Mutating an antibody Fv against a DUF2383 domain-containing protein

The target, a DUF2383 domain-containing protein from Bacillota: MNKTNTDCSVEMLNEIYQAASMGVDGSELLINKTEDCDFSDILHEYWNRYNDIKKEAASLLSQKGEVPKGARSGEKAGLWMGVQMNTLKDKTSSHMAEMLIQGCTMGIIKSEKHKKAYQHADQACYRLEDKFLALQKQQIEDMKKFLS

The starting Fv: VH: QVQLVQSGAEVKKPGSSVKVSCKASGGSINTFIISWVRQAPGQGLEWMGWIAPVAGVTNYAQKFQGRVIITADESSNTAYMELNSLKSEDTAVYYCAKFDMEDVRTSSGYDYNGLTIWGQGTMVTVSS VL: DIVLTQTPLSLPVSLGDQASISCRSSQSLLDSDGNTNLHWYLQKPGQSPKLLIYKVSNRFSGVPDRFSGSGSGTDFTLKISRVEAEDLGVYFCSQDDKWGIPTFGAGTKLELK

In silico complex, binder last:
């Protein structure tokens, strides 16, 4: 099935935007829960890097006359992380790192599937997806350092 | 279409190790989660662990923690399960299976479609 | 830990019969999004398991429409409207947790009387 370059680019950018939004919202929630200063510092770094990807995706969508999906009222891309953190009883850096590793793992797999599904997107979309993939892989490695 | 083909049957002595291979075709293992599930003769199904090769992440059932090592080689598109310190109770058919998830995130995480593709199974017999 | 209990463990049938298999979960499988990751597998004699029904009621590719799944919360049912010879084997229910870790029922053997 062939889609137009514009259709594939818009779909791909919306997925990147939503994934980066999950990263931003998840980082904020964990920053508010952790008592570990080193863990907090690295969460702030990832908050910034996910925001940069989110903004780039929104900018590329705007150039195509689109508004990011999920930017509408009531929806936050990181809500699933917030639900887990609000019921979290084990607030150690090790436990939070485990949760982030699982989330990043699933995000990476989804991104690999997207690259295969969107065959004719603009090169800027694939470059941004690769940037997100690299960020997720690096976050997994950084989180492993906090496992007990 | 994705297929998983496993290595052949093995007969092992107690205390030894076995390493079962699971070669994928029709798709890249970098887009899979590969689970390992075993079935003792006349018994049900027992999950052992999974690997997400692209992320370098493994997850092991508590029962097998310390005895099982699950790995993958992207260049050969093959996953491996190694079980150490074998006992007679480890006699079983060992399966690899592709775990699928939906492409849509939810408020509780990712949506899962189960084990959609299974290997043919590898009989491992542990006898003195 | 979630436990899946299947009944009956053995279900003798004649060809053409309707068959019904129950799976009960020790906890509700309804998540906060309204999804339920409850699946059914069929293992024919001498074969590996195959996915039959996913997420309660969805037939996997190539599965005949004589198979149907239903249920919610803790109680789930697989029905076969007219049993054929190729339907014989062991049926497993399964659920996935949020980390993709499956739990399996003990199985129900569908066999000829």
């Amino acid at each position: 099935m062939n889609k137009t370059n514009t259709d594939c680019s818009v779909e791909m950018l919306n997925e990147i935007y939503q994934a980066a939004s999950m990263g931003v919202d998840g980082s904020e929630l964990l920053i508010n829960k952790t008592e570990d200063c080193d863990f907090s510092d690295i969460l702030h770094e990832y908050w910034n890097r996910y925001n940069d990807i989110k903004k780039e995706a929104a900018s590329l969508l705007s150039q195509k006359g689109e508004v990011p999906k999920g930017a509408r009222s009531g929806e936050k891309a990181g809500l699933w992380m917030g639900v887990q953190m609000n019921t979290l009883k084990d607030k150690t850096s090790s436990h939070m790192a485990e949760m982030l590793i699982q989330g990043c793992t699933m995000g990476i797999i989804k991104s690999e599937k997207h690259k295969k599904a969107y065959q004719h997107a603009d090169q800027a979309c694939y470059r941004l997806e690769d940037k997100f993939l690299a960020l997720q892989k690096q976050q997994i490695e950084d989180m492993k350092k906090f496992l007990s | 279409q994705v297929q998983l083909v496993q290595s052949g049957a093995e007969v092992k002595k107690p205390g030894s190790s076995v390493k079962v291979s699971c070669k994928a075709s029709g798709g890249s293992i970098n887009t899979f989660i590969i689970s390992w599930v075993r079935q003792a003769p006349g018994q049900g199904l027992e999950w052992m662990g999974w690997i997400a090769p692209v992320a370098g992440v493994t997850n092991y059932a508590q029962k097998f923690q310390g005895r099982v090592i699950i790995t993958a080689d992207e260049s050969s598109n093959t996953a491996y399960m190694e079980l150490n310190s074998l006992k007679s109770e480890d006699t079983a058919v060992y399966y690899c299976a592709k775990f699928d998830m939906e492409d849509v995130r939810t408020s509780s995480g990712y949506d899962y479609n189960g084990l959609t593709i299974w290997g043919q199974g590898t009989m491992v017999t542990v006898s003195s | 830990d979630i436990v899946l209990t299947q009944t009956p463990l053995s279900l003798p049938v004649s060809l053409g019969d309707q068959a019904s298999i129950s799976c009960r979960s020790s906890q509700s499988l309804l998540d906060s999004d309204g999804n339920t990751n409850l699946h059914w597998y069929l293992q024919k004699p001498g074969q590996s398991p195959k996915l039959l029904i996913y997420k309660v009621s969805n037939r996997f590719s190539g599965v005949p429409d004589r198979f149907s799944g239903s249920g919610s919360g803790t109680d789930f049912t697989l029905k076969i409207s007219r049993v054929e010879a190729e339907d014989l084997g062991v049926y497993f229910c399964s659920q996935d947790d949020k980390w993709g870790i499956p739990t399996f029922g003990a199985g129900t053997k569908l066999e000829l009387k």

Numbering is sequential along each chain, not by an antibody scheme. Binder residues carry VH or VL, and unprefixed residues are the target's. All structures and outcomes here are computed predictions, untested by experiment.

The site is largely helical. In CDR-H2, VH V54, VH A55 and VH V57 cover a mostly nonpolar surface that includes I101, T105, I108 and I140. VH I33 and VH M101 rest on M106 and I109, while VH T31 meets the charged E112 and K116. CDR-H3 also reaches W80, K110 and H114, and CDR-L3 lies against Q84, M99 and Q102. Each round mutates the incumbent, the best design so far.

In round 1, VH V54M + VH G109K brings a predicted verdict of severe impairment. The valine sits against I108 and E112, and the CDR-H3 glycine grazes W80. The variant cannot be placed reliably on the target, so crowding by the longer side chains is only a guess.

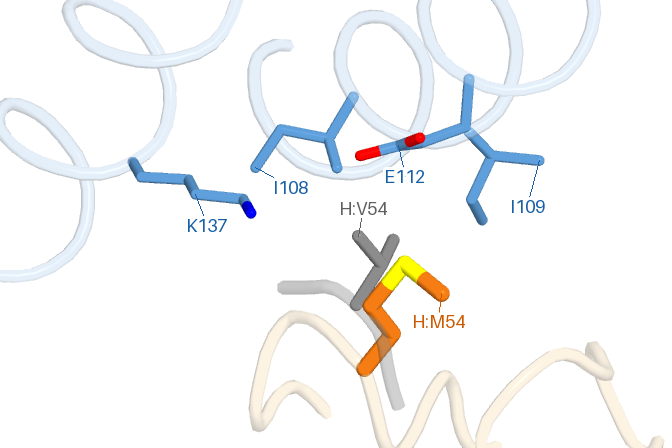
VH V54M near target I108, I109 and E112, with the old side chain gray, the new one orange and target residues blue. Throughout, dashed lines are the polar contacts of just the one model drawn; only those that persist from model to model count as bonds in the text.

Round 2's VH T31E + VH V104W variant, modelled with the target, seems no different as a binder. In CDR-H1, VH E31 forms a salt bridge with K116 but leaves E112, and the CDR-H3 tryptophan only brushes M106. The Fv shifts and VH M101 loses its backbone hydrogen bond to K113, so gains and losses may cancel. The incumbent stays.

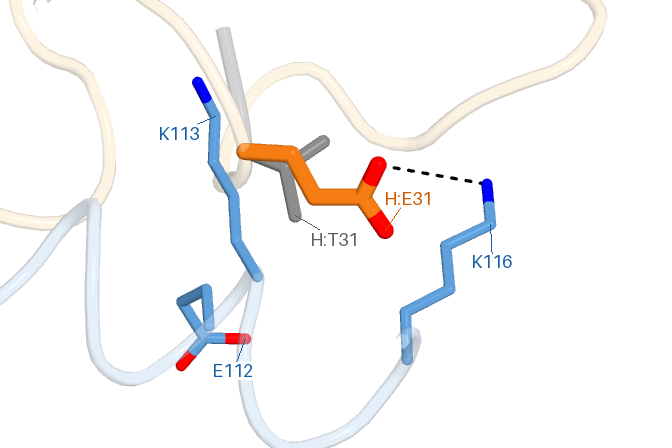
VH T31E with target E112, K113 and K116.

In round 3, predicted binding after VH T31S + VH V54G moves neither up nor down. Both smaller residues keep only glancing contacts, while VH N30 settles against E112. That neighbour may compensate, and neither original side chain appears indispensable here. The mutations are not kept.

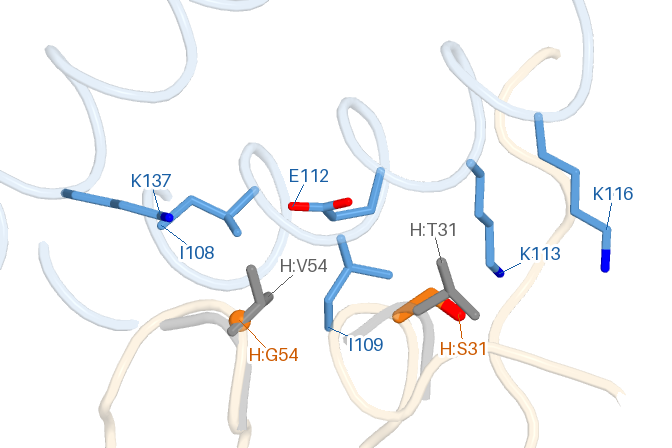
VH T31S + VH V54G with target I108, I109, E112 and K113.

Round 4's VH V54L + VH M101W variant is expected to bind less tightly than the incumbent. Leucine keeps the valine's partners and adds K137. In CDR-H3, however, the methionine spans M106, I109 and K110, whereas tryptophan holds only I109 in a shifted pose. A flexible chain may follow this surface better than a rigid ring, though neither mutation is tested alone.

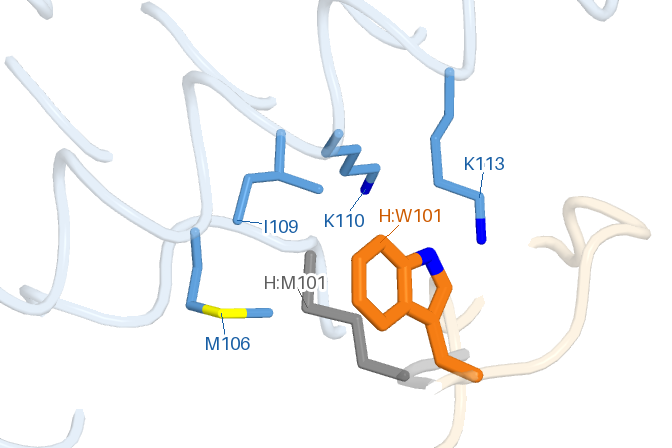
VH M101W with target M106, I109, K110 and K113.

If VH N30Y + VH S107Y is introduced, as in round 5, binding is predicted to weaken. VH S107 in CDR-H3 lies against L79 and W80, with a backbone-to-backbone hydrogen bond to the latter. Its replacement meets M22 and K110 instead as the Fv moves, and VH Y30 finds no lasting partner. The new packing may not repay the lost backbone pairing.

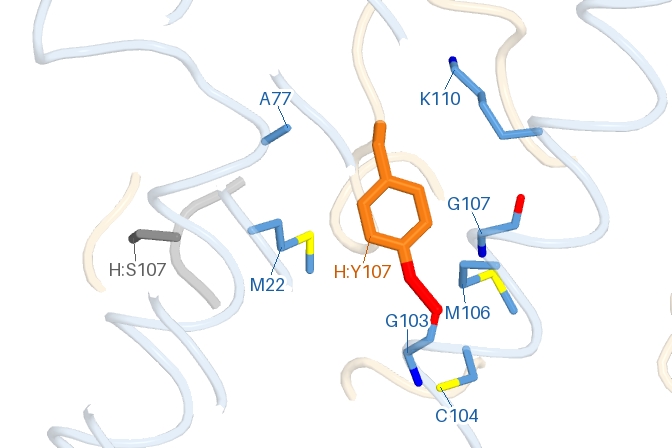
VH S107Y with target M22, M106 and K110, the old binder superimposed on the new pose.

For round 6, VH V54F + VH G56E + VH D103Y, the computed verdict is severe impairment. The mutations add bulk beside I108, replace a flexible glycine near K144, and remove the aspartate that hydrogen-bonds to H114. Any of these could be costly, but no dependable complex emerges to distinguish them.

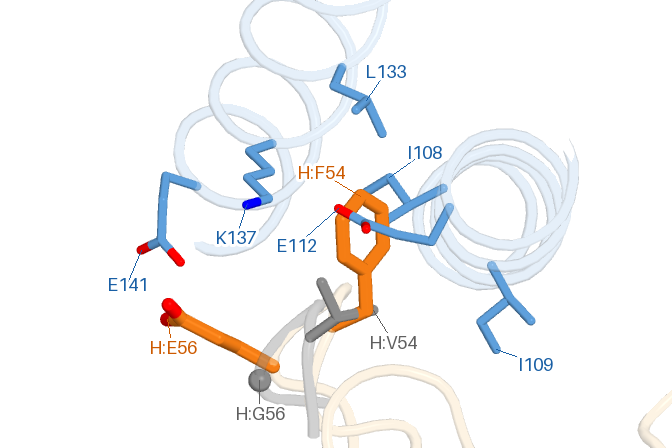
VH V54F + VH G56E superimposed on the earlier pose, with target I108, E112, K137 and E141.

Round 7's VH T31S + VH V57L + VH S107P variant seems, as modelled, a much weaker binder. Proline restricts the backbone and lacks an amide hydrogen, which could disrupt the pairing with W80. Leucine might also fit poorly where valine meets I101, T105 and I140. Without a trustworthy pose, both ideas remain conjecture.

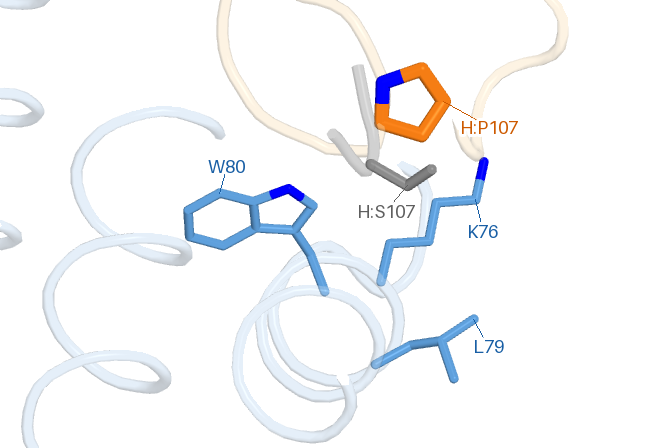
VH S107P with target K76, L79 and W80.

In round 8, predicted binding after VH S28Q + VH V104Y moves downward. Glutamine, like serine, merely skims K116. Tyrosine turns a faint contact with K110 into packing against M22 and K110, but VH T31 loses its hold on E112 and K116, and VH M101 its bond to K113. A local gain seems to be outweighed elsewhere, and the starting design remains the incumbent.

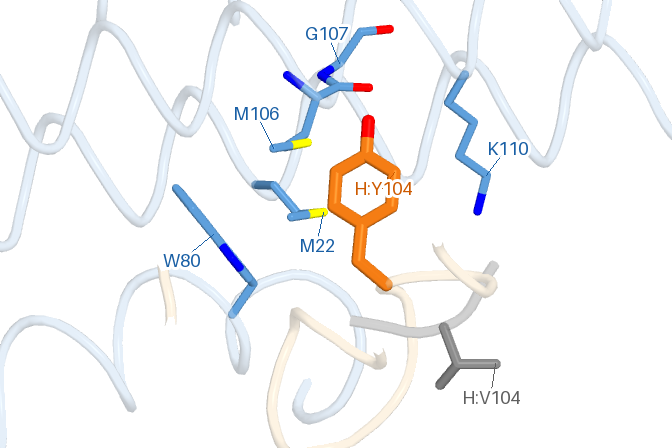
VH V104Y with target M22, W80 and K110, the old binder superimposed on the new pose.

Round 9's VH Y110D + VL W99F variant is expected to bind more tightly than the incumbent. The CDR-H3 tyrosine lies on M106 and K110 and hydrogen-bonds to the G107 backbone, whereas aspartate only grazes W80. In CDR-L3, phenylalanine keeps Q102 and trades M99 for M106. Smaller side chains may let the Fv reseat, but with several other contacts lost, the gain has no clear explanation. Both mutations are carried forward.

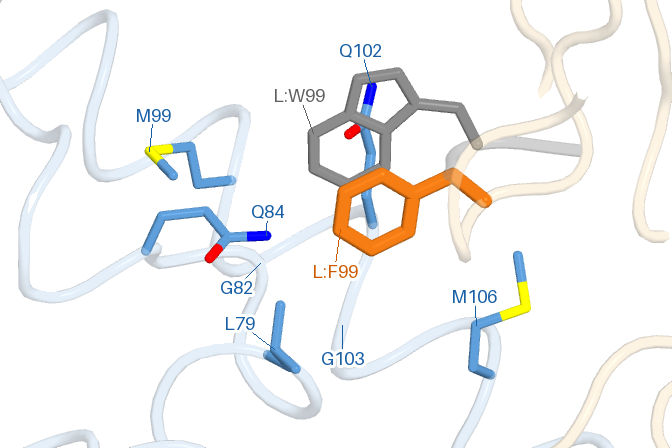
VL W99F with target M99, Q102 and M106.

With VH S28N + VL K98I in round 10, binding is predicted to weaken. Isoleucine packs against W80 and Q84, where lysine only brushed W80 and M106. Its neighbour VL F99 slips from M106 to M99, while VH N28 and VH T31 lose contact with K116. These exchanges do not single out a cause.

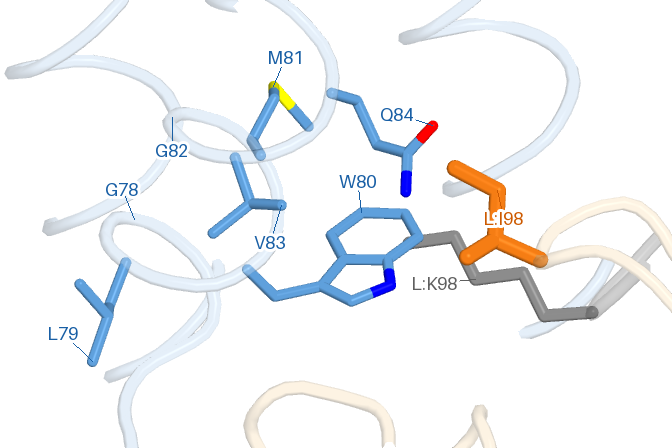
VL K98I with target W80, M81 and Q84.

For round 11, VH V104E + VL K98S, the predicted verdict is improvement. The valine hardly reaches H114, but glutamate lies against M22 and K76 and forms a salt bridge with K110. An acid plausibly suits these lysines. VH D103 also regains its hydrogen bond to H114, and VH W50 meets M106. VL S98 has no stable partner, though removing the lysine could itself help. Both mutations join the incumbent.

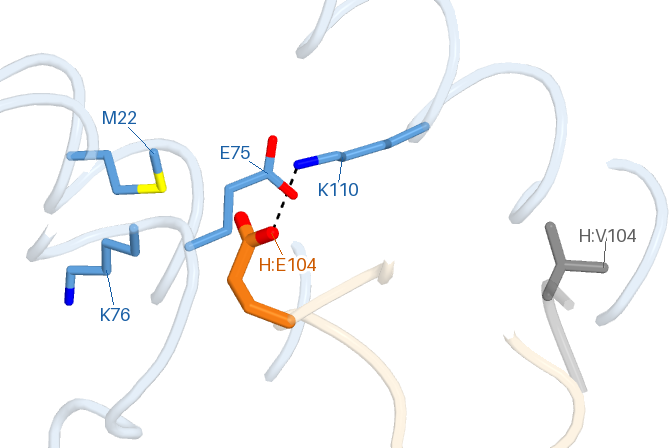
VH V104E with target M22, K76 and K110, the old binder superimposed on the new pose.

Round 12's VH E104V + VL G100M variant, modelled in complex, seems to bind about as well as the incumbent. Valine still touches K110 but cannot form the salt bridge, while methionine reaches M106 from a previously idle CDR-L3 position. The pose shifts, and new packing may offset the lost charge pair. The incumbent is unchanged.

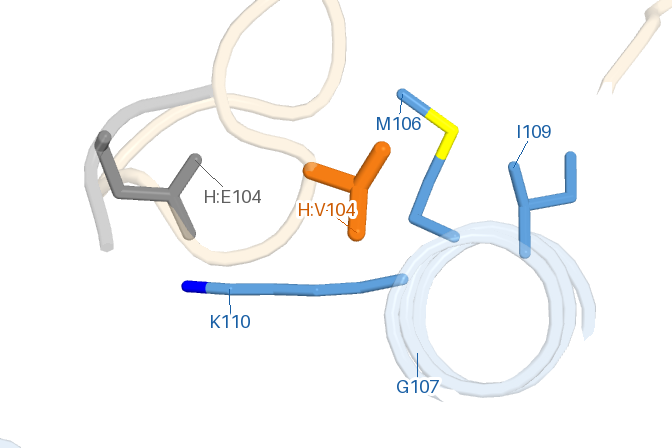
VH E104V with target M106, I109 and K110, the old binder superimposed on the new pose.

In round 13, predicted binding after VH S28N + VL S98F + VL G100M moves upward. Where serine had no partner, VL F98 nestles among W80, M81, M99 and Q102, and its backbone hydrogen-bonds to Q102. In the shifted pose, VL F99 gains E98 and M99, and the VH G56 backbone bonds to K144. An aromatic ring suits tryptophan and methionine neighbours, making it a plausible contributor, although it is not isolated. VL M100 only skims Q102, and VH N28 makes no persistent contact. All three are kept.

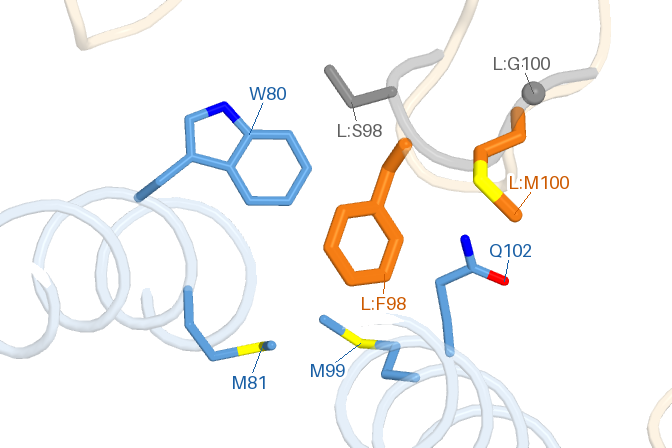
VL S98F + VL G100M with target W80, M81, M99 and Q102, the old binder superimposed on the new pose.

Round 14's VH A52M + VH V54G + VL F98S variant is expected to bind far less tightly. It removes the ring beside W80 and the valine on I108, and enlarges an alanine close to T105 and I109. No reliable pose results. VH G54 and VL S98 were each tolerated earlier, so the cause may be the methionine, the combination or the changed background.

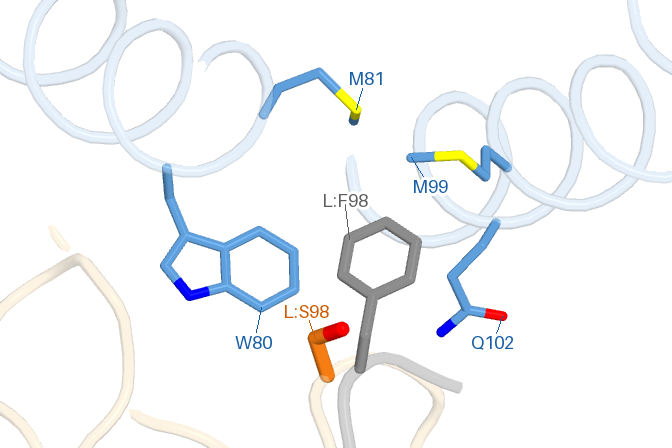
VL F98S superimposed on the earlier pose, with target W80, M81, M99 and Q102.

If VH V57T + VH E104V + VL F98E is introduced, as in round 15, binding is predicted to weaken greatly. Threonine gains a hydrogen bond to T105 but leaves I101, and the VH G56 bond to K144 disappears as the Fv moves. VH E104 by now only grazes S73, so it has little to lose. VL E98 abandons the phenylalanine's partners for Q84, suggesting that a charge suits that largely nonpolar patch poorly.

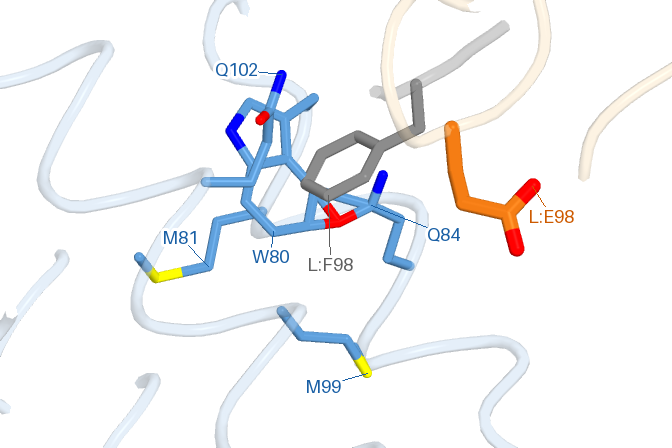
VL F98E with target W80, M81, Q84, M99 and Q102.

The best design overall comes from round 13 and carries VH S28N + VH V104E + VH Y110D + VL K98F + VL W99F + VL G100M. It is predicted to bind far better than the start, with a confidently modelled interface.

Its sequence: VH: QVQLVQSGAEVKKPGSSVKVSCKASGGNINTFIISWVRQAPGQGLEWMGWIAPVAGVTNYAQKFQGRVIITADESSNTAYMELNSLKSEDTAVYYCAKFDMEDERTSSGDDYNGLTIWGQGTMVTVSS VL: DIVLTQTPLSLPVSLGDQASISCRSSQSLLDSDGNTNLHWYLQKPGQSPKLLIYKVSNRFSGVPDRFSGSGSGTDFTLKISRVEAEDLGVYFCSQDDFFMIPTFGAGTKLELK

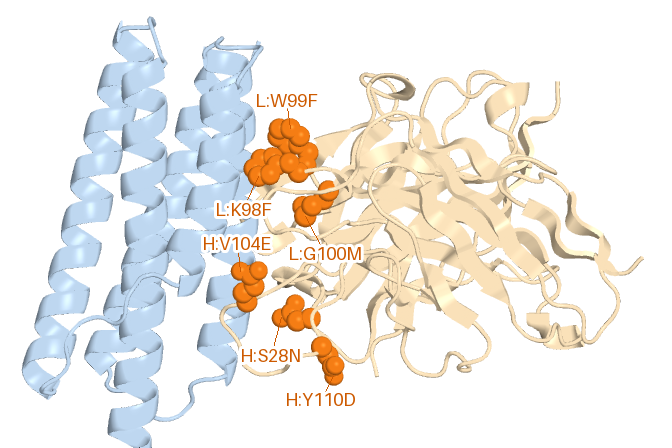
The final complex, with the target pale blue, the binder pale orange and side chains that differ from the start as orange spheres.

Against this target, the predictions favor a mostly hydrophobic interface supported by hydrogen bonds, though every preference is inferred from combined mutations. In CDR-L3 they favor phenylalanines: VL F98 against W80, M81, M99 and Q102, and VL F99 along H95, E98, M99 and Q102. They favor modest aliphatic side chains at VH I33, VH V54, VH A55 and VH V57 over the isoleucine-rich surface, and flexible VH M101 across M106, I109 and K110. VH D103 and the VH G56 backbone supply hydrogen bonds to H114 and K144. Glutamate at VH 104 is reasonable but apparently optional, since its salt bridge does not survive in the final pose.

The predictions argue against enlarging VH V54 or its CDR-H2 neighbours, placing bulky aromatics at VH 101 or VH 103, putting tyrosine or proline at VH 107, and putting an acid at VL 98. They favor side chains that fit without dislodging the other loops.